Side-chain edits in a minibinder against a Trm112 family protein

The starting design is a 94-residue minibinder that pairs its first strand with an edge strand of the target, a Trm112 family protein from a Verrucomicrobiales bacterium. All structures and effects on binding described here are inferred by computation, and none has been observed experimentally.

Target sequence: MNQHGLSDEISEMLRCPVTQQPLHFATGSELLDFEAEFPEGAYITRDLKRVYPVENGFLILVPERASTSSS

Starting design: SALKKLARFSKLFIVIVMKGPPDEELLDEVMDALKDFKEEIEKSKDLEKAIEKAKERLANILKKRGGSYSISHRVALSNGILLVEFTIDFTPPQ

Modelled complex:
Amino acid sequence: MNQHGLSDEISEMLRCPVTQQPLHFATGSELLDFEAEFPEGAYITRDLKRVYPVENGFLILVPERASTSSS
Amino acid sequence: SALKKLARFSKLFIVIVMKGPPDEELLDEVMDALKDFKEEIEKSKDLEKAIEKAKERLANILKKRGGSYSISHRVALSNGILLVEFTIDFTPPQ
């Protein structure tokens, strides 16, 4: 289930521009491996390795703005 | 129709996808155009007009850079959330 109220159909439309994996709104535990802070939340790939921030209410699907896990 | 109910949606969710990595200045200009888009929707309540204006502003930004570009968008509405996604594909001049 999506915590932002997005339907599964809409969530399935969000794709990582690098890996083409689906994106979902990240939980706090999913973000623990990332050094960046996400005050407006973030969307994460299914493999949990790439995170895209929400900034000023916009989801920023730009590869250079992604955070990658430190592992 | 869903378009005529734009002013009644409970949340606007805007997504920007940029293919061909932007420098910081380009991204800043794009983000400013998206802020204008958000204001236009809230003021005019005309989704099609707001999208057209946003694409014009984005095109003007990209034209200054030279090279080639395309701008597309998609819209979805579900559970009171209006999703608007802009995709920019920009190839700098050689």

The binder's I14, I16 and M18 form backbone hydrogen bonds with target L59 and L61. On one side of this pairing, the binder's first helix covers target F58 and I60 and reaches R65. On the other, its second and third strands meet the target's N-terminal region, including S7, I10 and M13. Each variant is made from the current lead and compared with it, and all edits are to the binder.

The first variant, V15F with L34I, ranks far lower than the starting design. Originally, binder V15 rests on target L59 and L61, and binder L34 on target F58. The variant yields no reliable bound structure, so its contacts cannot be read. A phenyl ring may be too bulky for the valine's place, but the two edits are not separated.

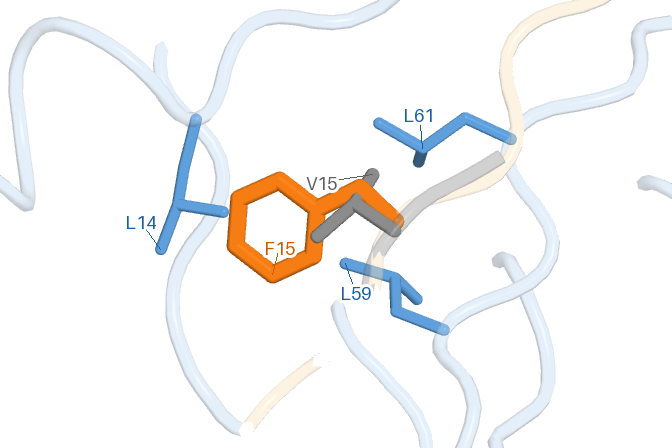
V15F near target L14, L59 and L61, with the old side chain in gray, the new one in orange and target residues in blue. Each close-up shows one of several predicted models, with close polar atoms joined by dashes; the text counts only contacts that most of the models share.

K35V with I81S leaves the ranking about where it was. In the first helix, valine touches target F58 as the lysine did. In the third strand, serine stays against target L6 but gives up G5. Both positions seem to have some latitude, and the starting design remains the current lead.

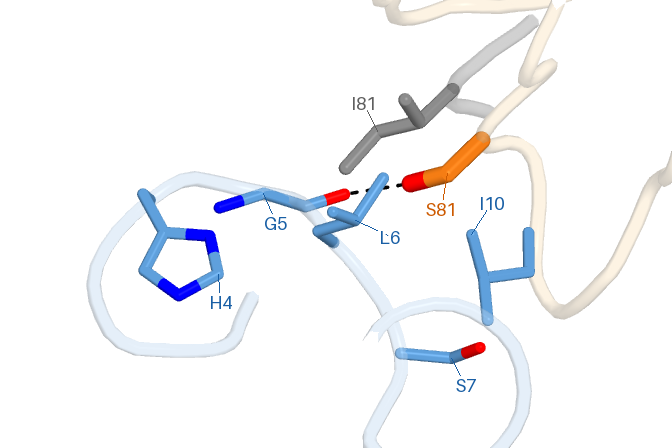
I81S beside target H4, G5, L6, S7 and I10.

Combining E24P, M31R and A76Q is expected to reduce affinity. Proline removes the salt bridge to target R65, and glutamine at 76 only grazes target M13. Arginine at 31 pairs with target E55, but it leaves F58 and brings a positive charge close to R65. The new salt bridge may be a poor exchange for methionine's nonpolar cover of the ring.

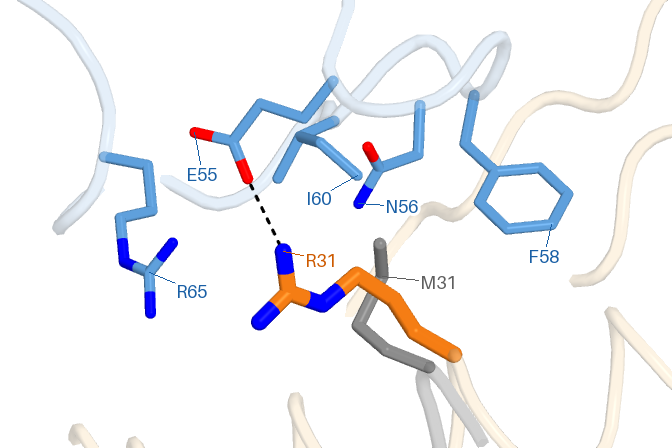
M31R among target E55, N56, F58, I60 and R65.

A variant carrying F13I, K38R and N79D ranks higher. In the first helix, R38 lies against target F58, which the lysine scarcely reached, and the loop residue D79 meets target M1, where the asparagine had only brushed S7. Isoleucine at 13 gives up most of the phenylalanine's packing on target L6, Y43 and L59. Elsewhere, binder I16 gains target F58 and binder A76 gains target E9, while binder M18 loses its backbone hydrogen bond. Fuller coverage of F58 may help, though no edit can be credited alone. All three are carried forward in the current lead.

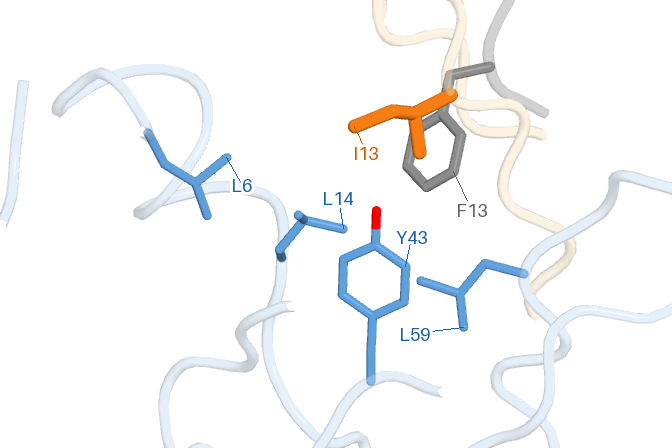
F13I near target L6, L14, Y43 and L59.

With E24K and R74P, predicted affinity is essentially unchanged. Lysine forfeits the salt bridge to target R65. Proline, in the second strand, loses the arginine's hydrogen bond to the backbone of target M13 and most of its packing there. Neither polar interaction appears essential, and the current lead stays.

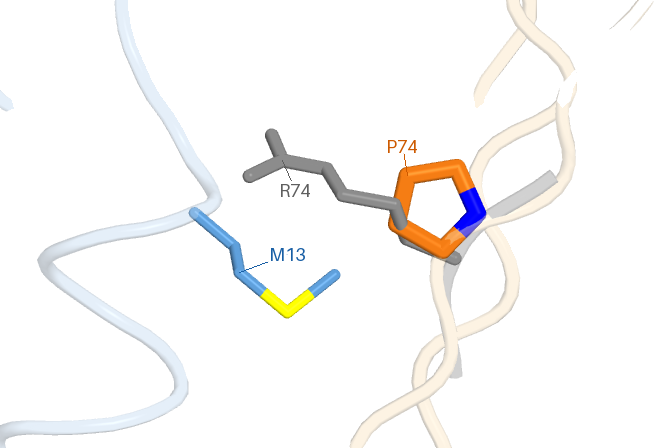
R74P next to target M13.

P21R, L27E and A76N together rank far lower. The loop arginine loses the proline's contact with target E64, and asparagine at 76 exchanges target E9 for I10 while keeping M13. In the first helix, L27 had packed on target I60 and R65. Glutamate there takes over the R65 salt bridge from binder E24 but sits near the like charge of target E64, so it may both cost nonpolar contact and add repulsion.

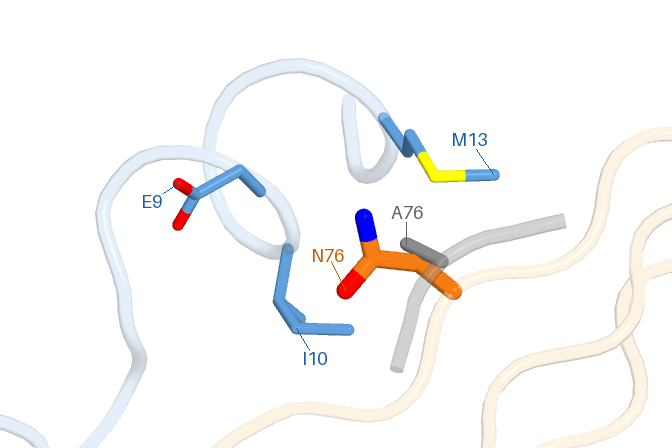
A76N facing target E9, I10 and M13.

The set P21Y, P22M and R74K ranks about level with the current lead and is not kept. Tyrosine makes no lasting contact, but methionine at 22 retains target V62 and picks up E64, which P21 had touched. Lysine at 74 stays on target M13 without the hydrogen bond, again suggesting that this bond is dispensable.

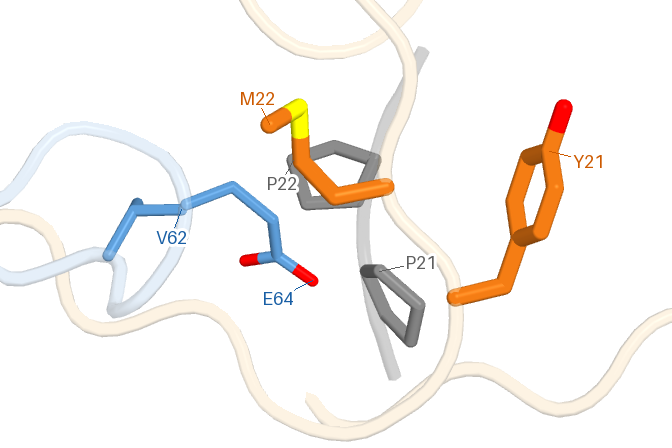
P22M and P21Y beside target V62 and E64.

A large reduction in affinity is expected from R38V with S78L. Valine is too short to keep more than a glancing contact with target F58. Leucine, in the second strand, replaces the serine's hydrogen bond to target S7 with packing on E9 and I10, and binder A76 loses E9. Either the exposed ring or the extra bulk against the target helix could be responsible.

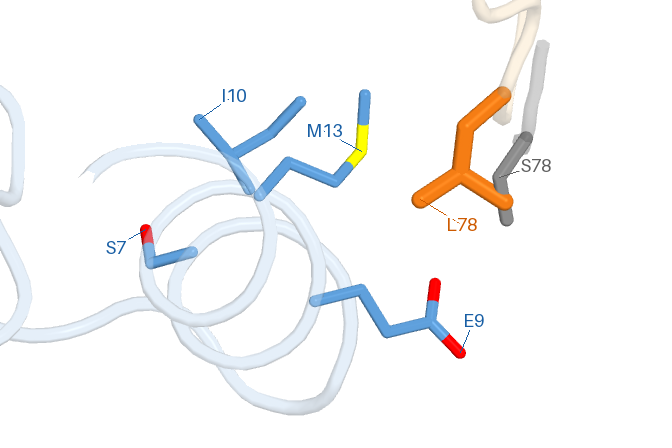
S78L near target S7, E9, I10 and M13.

R74M with D79N also ranks far lower. Methionine has no stable contact with target M13, and the restored asparagine leaves target M1 to skim S7 and E9. Since proline and lysine were tolerated at 74, suspicion falls on the loss of D79, although this variant does not isolate it.

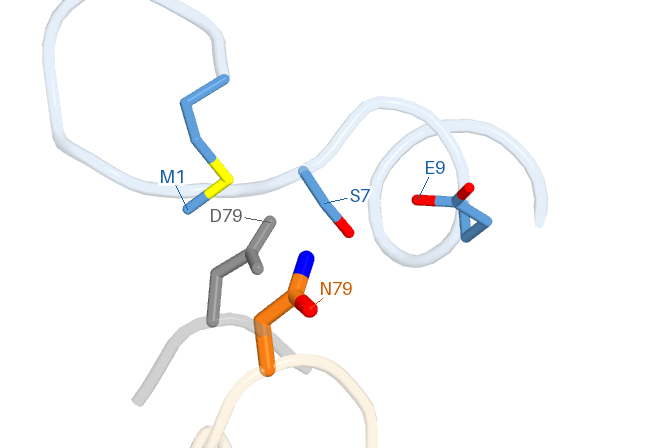
D79N near target M1, S7 and E9.

Introducing I16L and E24V is expected to reduce affinity sharply. Leucine preserves the backbone hydrogen bonds to target L59 and L61 but loses the isoleucine's packing on F58 and I60. Valine at 24 no longer reaches target R65. That salt bridge was lost without penalty in the E24K variant, so the likelier cause is at 16, where a β-branched side chain suits a strand and seems to fit the target surface better.

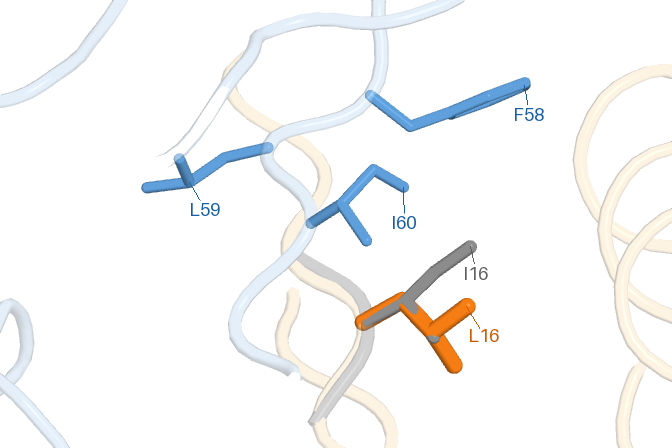
I16L alongside target F58, L59 and I60.

The variant with R38L, R74H and S78N ranks far below the current lead. Leucine and histidine still touch target F58 and M13, respectively, though histidine lacks the arginine's hydrogen bond. Asparagine keeps the hydrogen bond to target S7, adds one to E9 and packs on I10. Meanwhile, binder M31 leaves target F58, and binder P21 and A76 lose contacts too. The local gain at 78 may come at the expense of the wider fit.

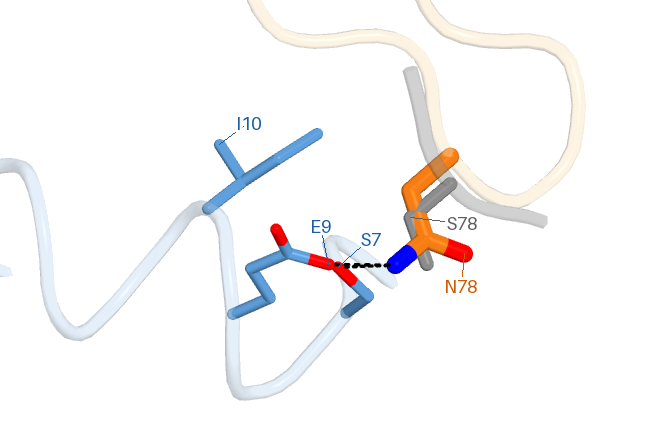
S78N facing target S7, E9 and I10.

For V15G, E24F and M31L, the result is a much lower rank. Glycine strips away nearly all of the valine's packing on target L59 and L61, and it is also a poor strand former. Phenylalanine at 24 trades the salt bridge to target R65 for contact with E64, while leucine at 31 keeps target F58 and I60 but not E55. The gap left at 15 is a plausible cause.

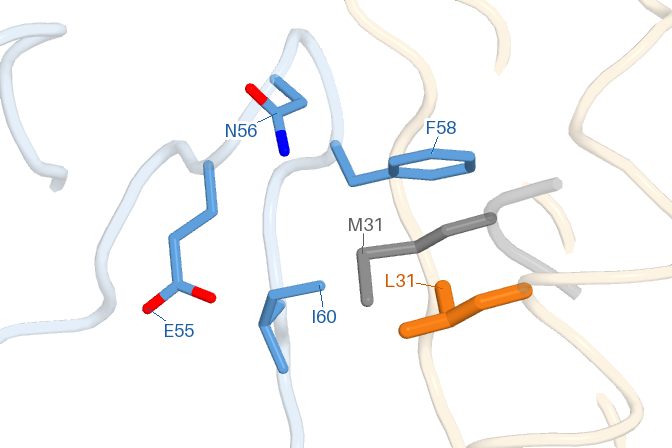
M31L among target E55, N56, F58 and I60.

P21Y, A76N and I81L are together expected to reduce affinity greatly. Tyrosine adds target P63 to the loop's contact with E64, asparagine keeps target M13 but loses E9, and leucine at 81 moves from target L6 to I10. These modest shifts do not readily explain so large a drop, though each replacement of A76 so far accompanies a decline.

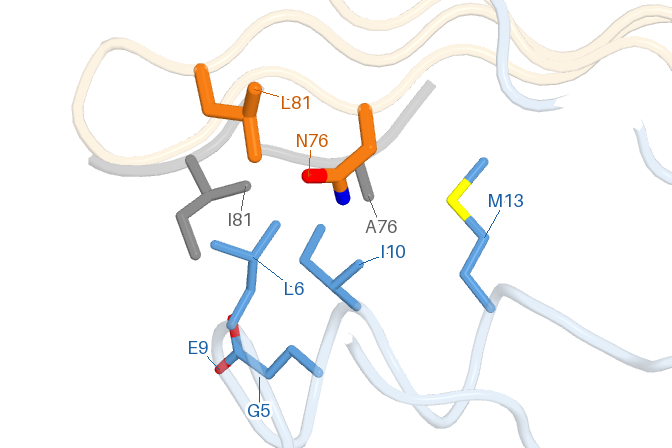
A76N and I81L near target G5, L6, E9, I10 and M13.

Pairing P21Y with A76I and S78Q gives a lower rank. Tyrosine holds target E64 as the proline did, and isoleucine holds M13 but not E9. Glutamine preserves the hydrogen bond to target S7 and reaches I10, while binder L83 loses its contact with I10. Larger side chains on the second strand may keep the sheet from settling against the target helix.

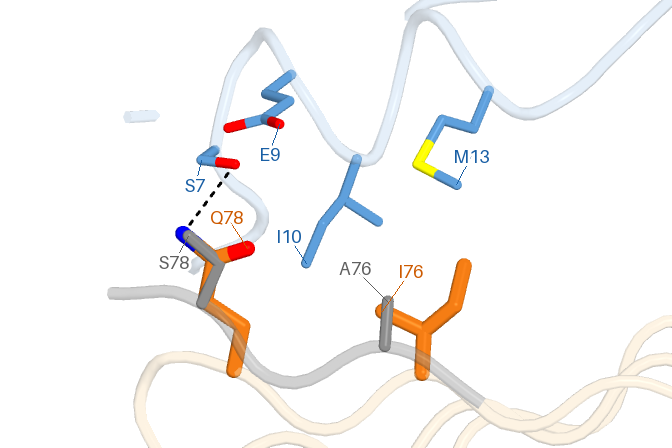
S78Q and A76I facing target S7, E9, I10 and M13.

R8K with K19L is expected to enhance affinity. Position 8 makes no sustained contact with the target as either residue. At 19, just past the paired strand, a lysine that also had none gives way to a leucine resting on target P17 and P63, whose nonpolar rings suit it. Binder M18 regains its backbone hydrogen bond to target L61, and binder K35 contacts target N56 and F58. The contacts point to K19L as the likely contributor, although it is not tested alone. Both edits enter the current lead.

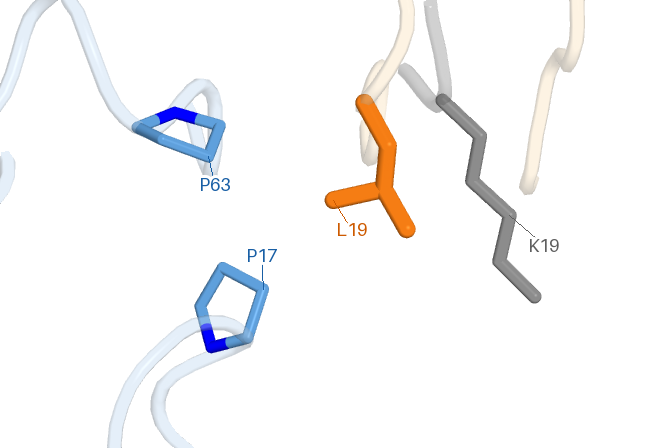
K19L beside target P17 and P63.

I14N, P21K and E39N produce no appreciable change in rank and are not kept. Asparagine at 14 maintains both the backbone hydrogen bond to target L59 and the contact with F58. Lysine at 21 touches target E64 as the proline did, and position 39 stays clear of the target. Binder R38 loses a hydrogen bond to the backbone of target N56, and binder K35 loses its contacts, without evident cost.

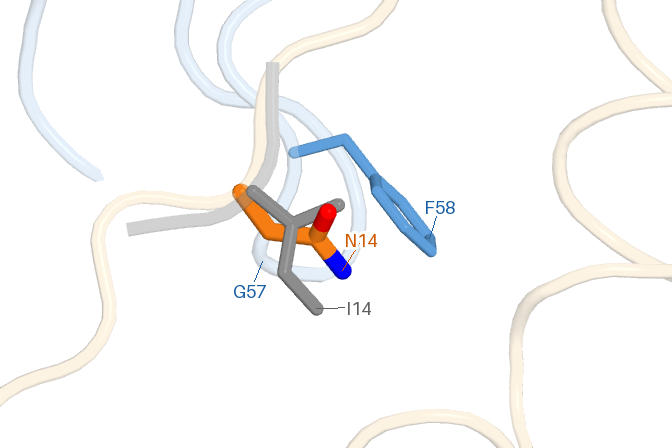
I14N next to target G57 and F58.

The best design overall carries R8K, F13I, K19L, K38R and N79D. It ranks far higher than the starting design, and its interface is predicted with confidence.

Final design: SALKKLAKFSKLIIVIVMLGPPDEELLDEVMDALKDFREEIEKSKDLEKAIEKAKERLANILKKRGGSYSISHRVALSDGILLVEFTIDFTPPQ

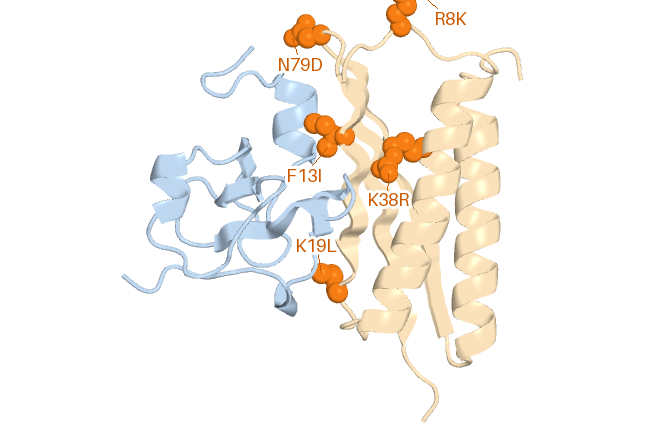
The whole final complex, with the target in pale blue, the binder in pale orange and side chains that differ from the start as orange spheres.

Against this target, the predictions favor a binder strand that pairs with the backbone of target L59 and L61 and carries medium-sized, β-branched nonpolar side chains at its center, as V15 and I16 do. They favor covering target F58 and I60 from the first helix with L34, M31 and a long R38, and placing a nonpolar residue such as L19 on target P17 and P63. Facing the target's N-terminal helix, the small A76 and S78 fare best, with D79 near target M1.

The predictions disfavor variants with phenylalanine or glycine at binder position 15, leucine at 16, a charge at 27 or 31, or added bulk at 76 and 78, although each of these was tried only alongside other edits. Binder positions 14, 21, 22 and 35 accept some substitutions, and the polar contacts of E24 and R74 can be lost with little predicted effect. Overall, close nonpolar fit around the paired strand appears to matter more than added salt bridges or side-chain hydrogen bonds.